User: How does an antibody grip a site that mixes exposed hydrophobic side chains with charged groups and bare, glycine-rich backbone? The target is a DHHA1 domain protein from Faecalibacterium duncaniae.

Target: MEASFVAVQVGSGVNISARSLGAVNVQVIMESLGGGGHQTMAAAQLKHITPEAARARIQTAIDQYRESQKKPLSKNEPESRKKEKQG

Starting Fv: VH: QVQLVESGGGVVQPGRSLRLSCAASGFTLSSYSMHWVRQAPGKGLEWVAIIIQITGNDYYADSVKGRFTISRDNSKNTLHLQMNSLRAEDTAIYYCAREDKVIIGNQLARYMNVWGQGTTVTVSS VL: QSVLTQPPSVSEAPRQRVTISCSGSSSNVDIDKVNWYQQFPGKAPKLLIYYNSYRASGVSDRFSGSKSGTSASLAISGLQSEDEAYYYCAARDSNSATRVFGGGTKLTVL

In silico complex, binder last:
């Protein structure tokens, strides 16, 4: 199991917990959603969102993370890959 | 050329409202997390707010929670800061800033790499 | 509340080296990913260093950053009068999207 993401509806938003064995850096993924934590355990709180929409945002963050891992970026590569560098 | 230009500052009485704008050019604003940072006269930098690129969620410094709202208008490529119930301690130059990021190994570095020149807000009786 | 502590001022002679410290609690701030900003009076801040030790594009190699434990440092070698400015460290909160700046350090070149 590379990583797991658990989303729980809390009020009008969604709380996300993420865990990994280390190969996937869940901190990077959760930071792009406004959260934080550590490489193997991280969380985020999404505001004013349904669980279905939250799952879509989580998948977007995962996809951006996986795309960045396929082609390591230089520290100064702002053009064609800028959109993937954002949290 | 990448640029941020703030506007909307002015002199207002305590309790009033102002709306700041930050026009972005040379890049798509919705592709980046965006910040507001302020600096009171003679003081250091104080982080104010962020809007997260992916979620559009907003987060604030405790000093402005409940009074300030960050937002973006993607059709106009413009960032906003709505400031309600202004106080004397809100007197400052307000900067907008674009957050860039880079992956270093399996870690992520984030930093405010593009700044506007600021717009001045003065709250006085 | 997250806090980063810097000396309020440092000074050193031309062509010498100066170090500016930045300390914080690792339970509140991500001290392993400190950024450094330079600000001249009346100007917007400018990024110098990110992720402790990486120089931003166009920044002279006279500027270097490092960390040790819960403290980060900015070093400036070969001091020049144009290095007189305010220097701020900054970091992210450990668990949220919020950020914090240090109080700033005024550098004077004597």
């Amino acid at each position: 199991m590379e990583a797991s993401f658990v989303a729980v509806q809390v009020g009008s938003g969604v709380n996300i917990s993420a865990r990994s064995l280390g190969a996937v850096n869940v901190q990077v993924i959760m930071e792009s959603l406004g959260g934080g934590g550590h490489q193997t355990m991280a969380a985020a709180q999404l505001k004013h969102i349904t669980p279905e929409a939250a799952r879509a945002r989580i998948q977007t963050a995962i996809d951006q993370y996986r795309e960045s891992q396929k082609k390591p970026l230089s520290k100064n590569e702002p053009e064609s890959r800028k959109k993937e560098k954002q949290g | 050329q990448v640029q941020l230009v703030e506007s909307g500052g002015g002199v207002v009485q305590p309790g009033r409202s102002l709306r700041l704008s930050c026009a972005a050019s040379g890049f798509t604003l919705s592709s980046y997390s965006m910040h507001w940072v302020r600096q009171a006269p003679g003081k250091g930098l104080e982080w104010v707010a962020i809007i997260i690129q992916i979620t559009g969620n907003d987060y604030y410094a405790d000093s402005v929670k409940g009074r300030f709202t960050i937002s973006r208008d993607n059709s106009k490529n413009t960032l906003h800061l709505q400031m309600n119930s202004l106080r004397a301690e809100d007197t400052a130059i307000y900067y907008c800033a674009r957050e860039d990021k880079v992956i270093i190994g399996n870690q992520l570095a984030r930093y405010m790499n593009v700044w506007g020149q600021g717009t001045t807000v003065t709250v006085s009786s | 509340q997250s806090v980063l502590t810097q000396p309020p001022s440092v000074s050193e002679a031309p062509r010498q080296r100066v170090t500016i410290s930045c300390s914080g609690s690792s339970s509140n701030v991500d001290i392993d990913k400190v950024n450094w900003y330079q600000q001249f009076p009346g100007k917007a801040p400018k990024l110098l260093i990110y992720y402790n030790s990486y120089r931003a594009s166009g920044v002279s190699d006279r500027f270097s950053g490092s960390k040790s434990g819960t403290s980060a440092s900015l070093a400036i070698s070969g001091l020049q009068s144009e290095d007189e400015a305010y220097y701020y460290c900054a970091a992210r909160d450990s668990n949220s999207a919020t950020r914090v700046f240090g109080g700033g350090t005024k550098l004077t070149v004597l």

Model: It has to cover the nonpolar patches while replacing the water that polar groups give up. Every structure and binding outcome here is computed, not measured. H: and L: mark the binder's heavy and light chains, unprefixed residues are the target's, and numbering is sequential along each chain.

Initially, CDR-H2 lies against L33, G34, K47 and the helix from R57 to Q64. CDR-H3 reaches N25, V28 and S68, while H:R110, L:K33 and L:R92 form salt bridges with E31. Each design is compared with the reference, the best one so far.

User: Does binding get better or worse with H:I52V/H:N57S/L:Y54L?

Model: Worse, the model predicts, and no reliable pose emerges. H:I52 originally rests on L33 and G34, H:N57 hydrogen-bonds to the K47 backbone, and L:Y54 only grazes K75. The shorter CDR-H2 side chains may fall short of their partners.

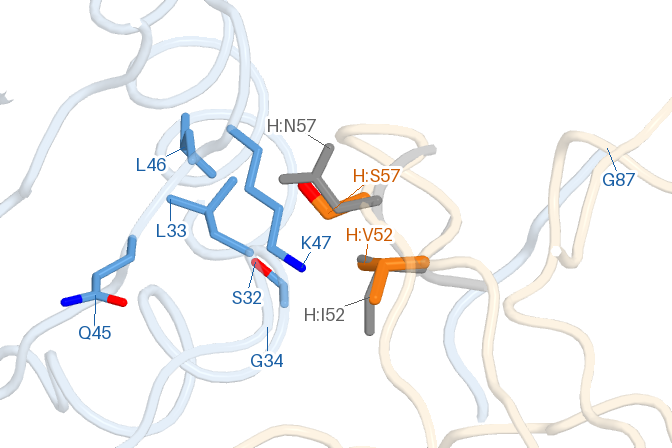
H:I52V and H:N57S near L33, G34 and K47, with old side chains gray, new ones orange and target residues blue. Dashes in these pictures mark polar contacts in a single prediction; the text counts only contacts that most of the models share.

User: Which way does affinity move with H:S30F/H:I52T/H:R110S?

Model: Downward, as computed, with the pose uncertain. H:S30 has no steady contact to lose, but threonine makes H:52 more polar beside L33, and serine cannot keep H:R110's salt bridge to E31. Either could matter.

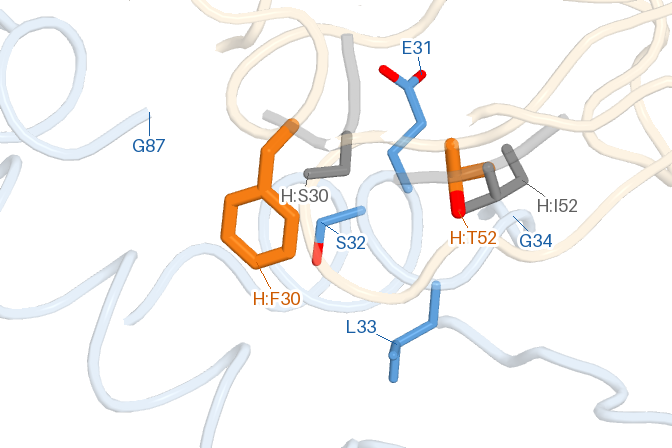
H:I52T and H:S30F, with S32, L33 and G34.

User: What happens to affinity when L:R92P is introduced?

Model: Predicted affinity falls, and no dependable pose remains. This CDR-L3 arginine lies against E31, pairs with its charge and hydrogen-bonds to the G35 backbone. Proline offers neither charge nor donor, and may also bend the loop.

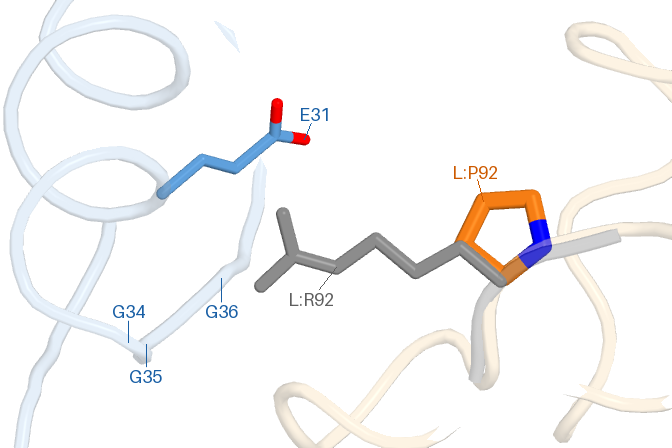
L:R92P laid onto the earlier design's pose, beside E31 and G35.

User: Is H:V102A better or worse?

Model: Better, by prediction, so it becomes the reference. The CDR-H3 valine just brushes S74, and alanine has no steady target contact, so contacts do not explain the gain.

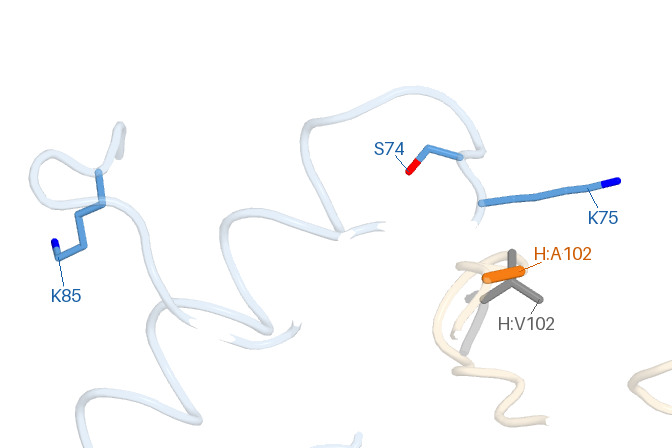
H:V102A, with S74, K75 and K85.

User: Where does H:Y32K take affinity?

Model: Nowhere much in the model, so the reference stays. The pose shifts, but neither residue at this CDR-H1 position now holds a steady contact.

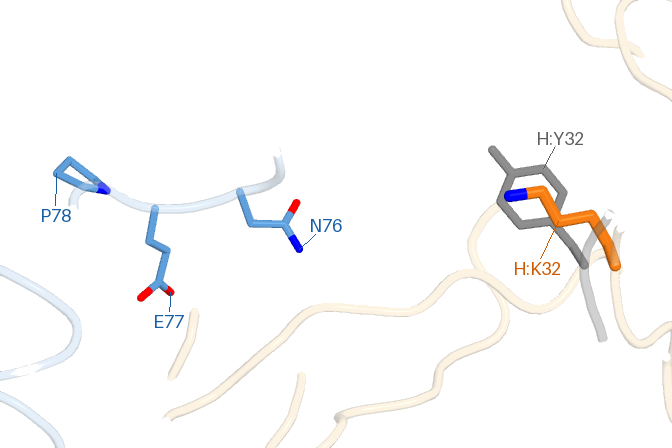
H:Y32K, with N76, E77 and P78.

User: What happens with H:S31T/H:K101Y/H:N113D/L:R92K?

Model: Computed affinity falls steeply, leaving no trustworthy pose. The three heavy-chain positions contribute little direct contact beforehand. Lysine keeps L:R92's charge but may not span both E31 and G35 as arginine's broad guanidinium does, though no mutation here is isolated.

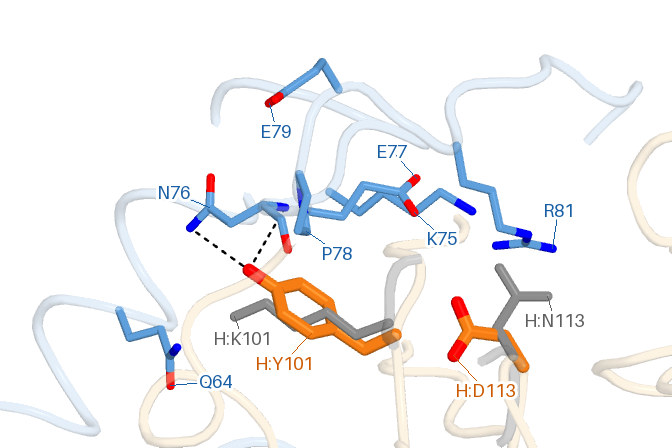
H:K101Y and H:N113D, with Q64, N76 and E79.

User: Does H:Y32H/H:Y111W/L:K33R make binding worse or better?

Model: Better, in the prediction, and all three carry forward. L:R33 keeps the E31 salt bridge, while neither heavy-chain position contacts the target steadily. In the shifted pose, H:Q53 and H:K101 hydrogen-bond to Q64 and H:I103 meets V28. L:D30 loses its unfavorable approach to E31, and L:A97 its backbone bond to G34. The credit belongs to the set.

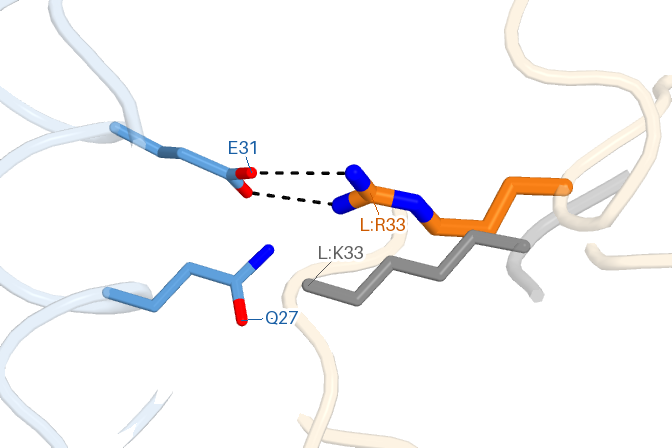
L:K33R, with Q27 and E31.

User: Which direction does affinity go with H:Q53K?

Model: Sharply downward, as modelled. The CDR-H2 glutamine hydrogen-bonds to Q64, whereas lysine hardly reaches it. The pose moves, restoring L:A97's bond to G34 but separating H:K101 from Q64 and H:I103 from Y65. A neutral amide, able to both donate and accept, seems the better partner.

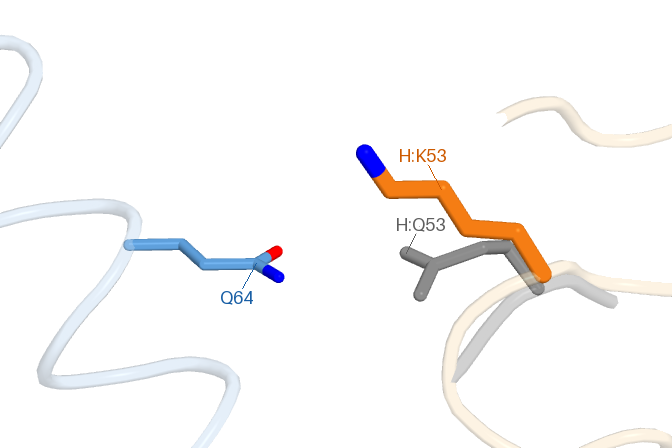
H:Q53K beside Q64.

User: What does H:A102L do to affinity?

Model: Predicted affinity falls. Alanine skims N76, and leucine skims R81 in a shifted pose. Since alanine also beats valine, a small residue may suit the loop, though the contacts do not show why.

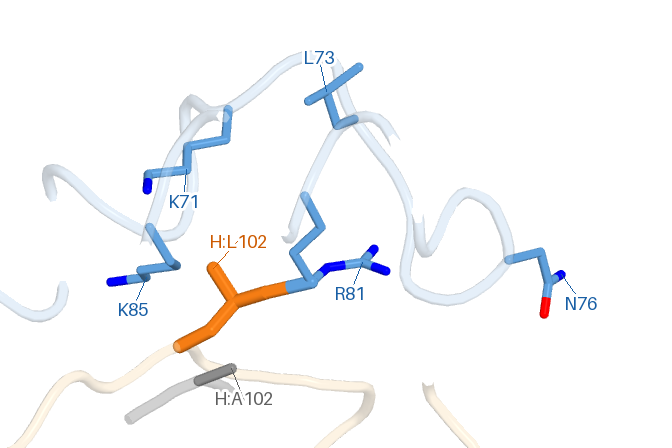
H:A102L, with L73, N76 and R81.

User: Is binding better or worse with H:T55S/H:N57A/H:N106L/H:L108V?

Model: Much worse, the model suggests. H:S55 keeps L46 and trades packing against L33 for a bond to its backbone. H:A57 loses the K47 hydrogen bond, H:L106 keeps the backbone bond to N25, and H:V108 retains V28 but loses E31 and S32.

The shifted pose also breaks H:D58's links to K47 and H:Q53's to Q64. New backbone bonds to G34, G36 and G37 apparently cannot compensate.

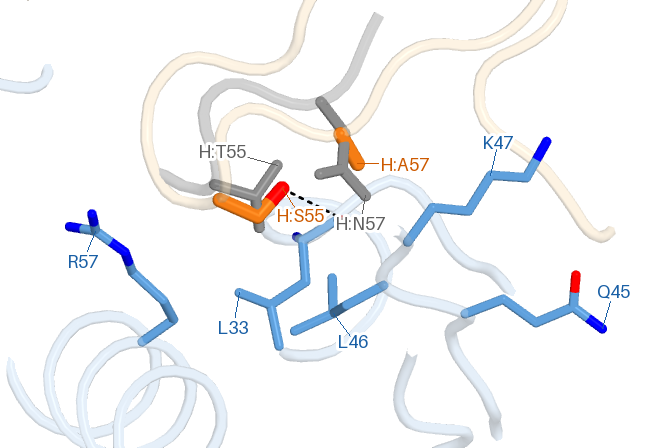
H:T55S and H:N57A, with L33, L46 and K47.

User: Which way does affinity move with H:Q53V/H:I54W/H:Y59A/L:Y50W?

Model: Far downward, as computed, with no settled pose. H:I54 nestles among S32, L33, R57, T60, A61 and Q64, where tryptophan may be too bulky. Valine also cannot make H:Q53's hydrogen bond. Both tyrosines touch only lightly beforehand.

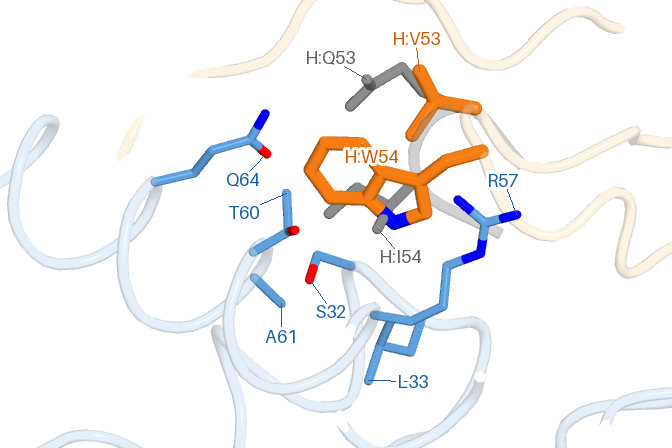
H:I54W and H:Q53V, with L33, R57, A61 and Q64.

User: What happens when H:N106P is introduced?

Model: Modelled affinity falls. The backbone bond to N25 survives, but H:L108 leaves E31 and S32, and H:Q53 loses its Q64 bond. Proline's rigid ring may reshape CDR-H3 and disturb contacts elsewhere.

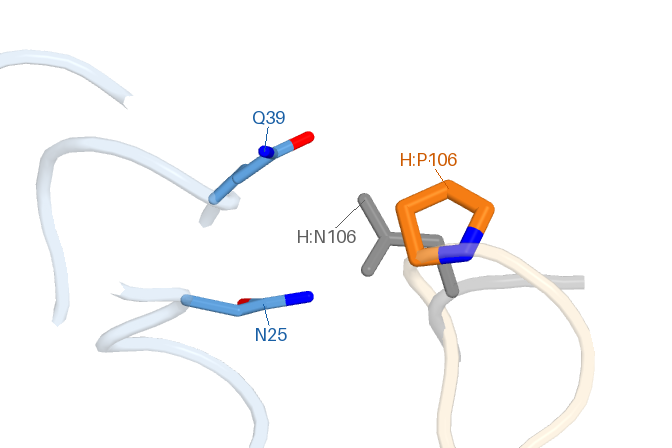
H:N106P, with N25 and Q39.

User: Does binding get worse or better with H:I52T/H:T55L/H:Y59N/H:L108M?

Model: Far worse, by prediction, and the pose is unresolved. H:I52, H:T55 and, faintly, H:Y59 all touch L33 in the reference, while H:L108 covers V28, E31 and S32. Reshaping so much of that surface together may spoil the fit.

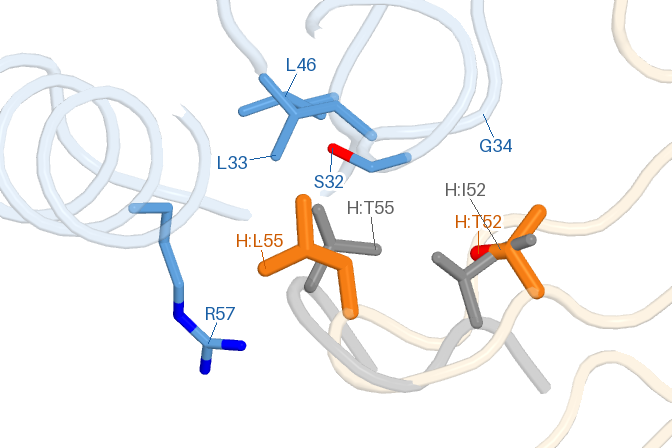
H:T55L and H:I52T, with L33, G34 and L46.

User: Where does affinity go with H:K101L/L:R33Q/L:Y50L/L:A97T?

Model: Steeply downward in the model, without a credible pose. The mutations remove the charge that L:R33 offers E31 and the donor that H:K101 offers Q64. They also enlarge L:A97 against G34 and replace framework L:Y50, which grazes N76. Their effects cannot be separated.

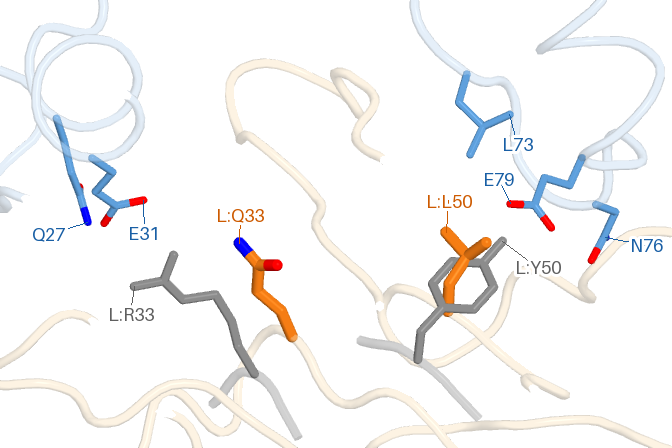
L:Y50L and L:R33Q, with E31 and N76.

User: What happens to affinity with H:I52D?

Model: Predicted affinity falls sharply, and no convincing pose forms. Isoleucine covers L33 and G34, where aspartate would probably bury a charge without a partner.

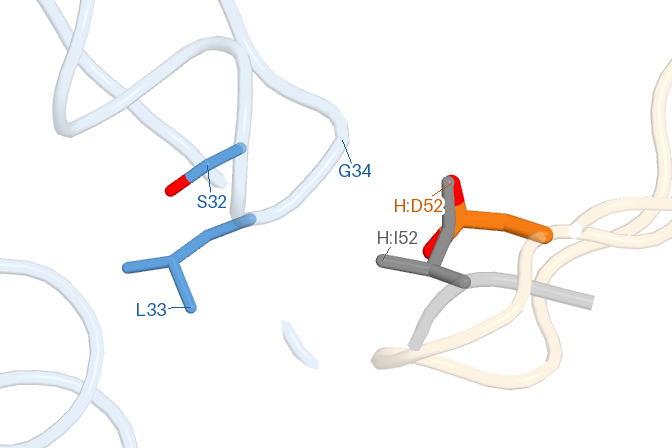
H:I52D, with S32, L33 and G34.

User: Is H:H32Y/H:I52L/H:I103V/L:D93E better or worse?

Model: Better, as predicted, and it becomes the reference. Yet contacts thin out as the pose shifts: H:L52 only brushes S32, L33 and G34, H:V103 keeps S68 but loses V28 and Y65, and L:A97 leaves G34. H:32 and L:93 have no steady contact before or after. The gain is unexplained, though H:52 stays large and hydrophobic.

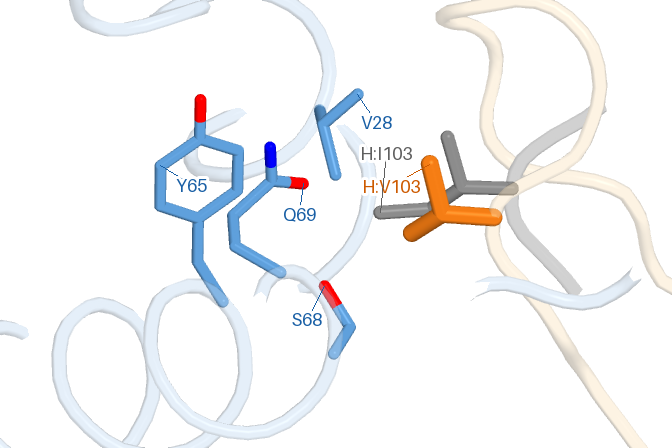
H:I103V, with V28, Y65 and S68.

User: Which direction does affinity take with H:V103H/H:L108V/L:R33N?

Model: Far downward, as computed, with no clear pose. Histidine adds bulk where H:V103 meets S68, valine shortens H:L108's reach toward E31 and S32, and asparagine cannot keep L:R33's salt bridge. Any of these could contribute.

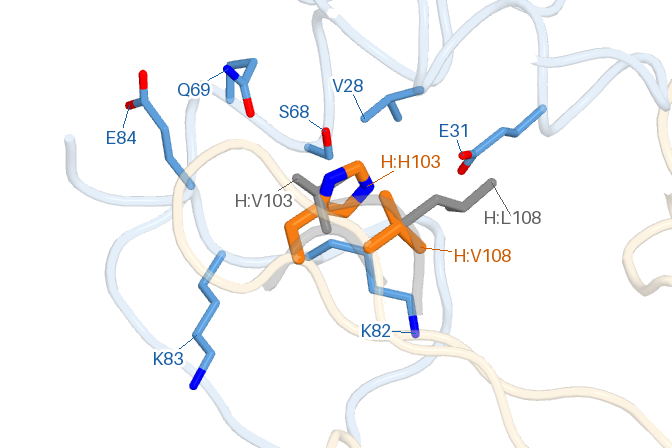
H:V103H and H:L108V, with V28, E31 and S68.

User: What happens when H:K101S is introduced?

Model: Predicted affinity holds about steady, so the reference stays. Serine gives up the Q64 hydrogen bond and merely grazes E79, while H:T55 slips off L46 in the shifted pose. Both contacts appear dispensable here.

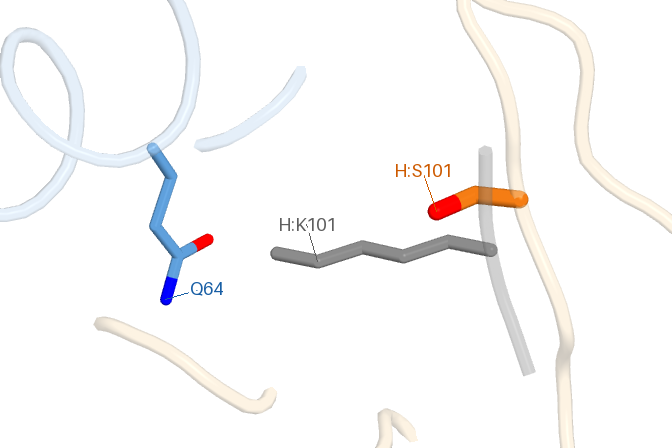
H:K101S beside Q64.

User: Which design comes out best overall?

Model: The one carrying H:I52L/H:V102A/H:I103V/H:Y111W/L:K33R/L:D93E, with H:32 back to tyrosine. It is predicted to bind far better than the start, with a confidently modelled interface.

Final Fv: VH: QVQLVESGGGVVQPGRSLRLSCAASGFTLSSYSMHWVRQAPGKGLEWVAIILQITGNDYYADSVKGRFTISRDNSKNTLHLQMNSLRAEDTAIYYCAREDKAVIGNQLARWMNVWGQGTTVTVSS VL: QSVLTQPPSVSEAPRQRVTISCSGSSSNVDIDRVNWYQQFPGKAPKLLIYYNSYRASGVSDRFSGSKSGTSASLAISGLQSEDEAYYYCAARESNSATRVFGGGTKLTVL

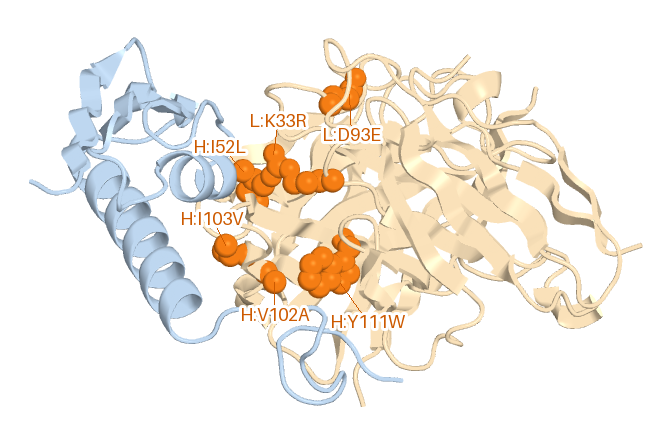
The whole final complex, target pale blue and binder pale orange, with side chains that differ from the start as orange spheres.

User: What does this target want from a binder?

Model: Around L33 and the neighboring helix, the predictions favor leucine or isoleucine at H:52, with H:I54 and H:T55 packed alongside. They favor positive charge facing E31, from arginines at L:92 and L:33, with H:R110 bonding to its backbone.

Amides supply the polar anchors: H:Q53 to Q64, H:N57 to the K47 backbone beside H:D58, and H:N106 to N25 and Q39. In CDR-H3, the preference is for alanine at H:102 and aliphatic side chains at H:103 and H:108, while H:101 tolerates serine.

Single mutations argue against aspartate at H:52, lysine at H:53, leucine at H:102, and proline at L:92 or H:106. Enlarging H:54, shortening H:57 or H:108, and neutralizing L:33 also look unfavorable, but that evidence comes only from combined mutations.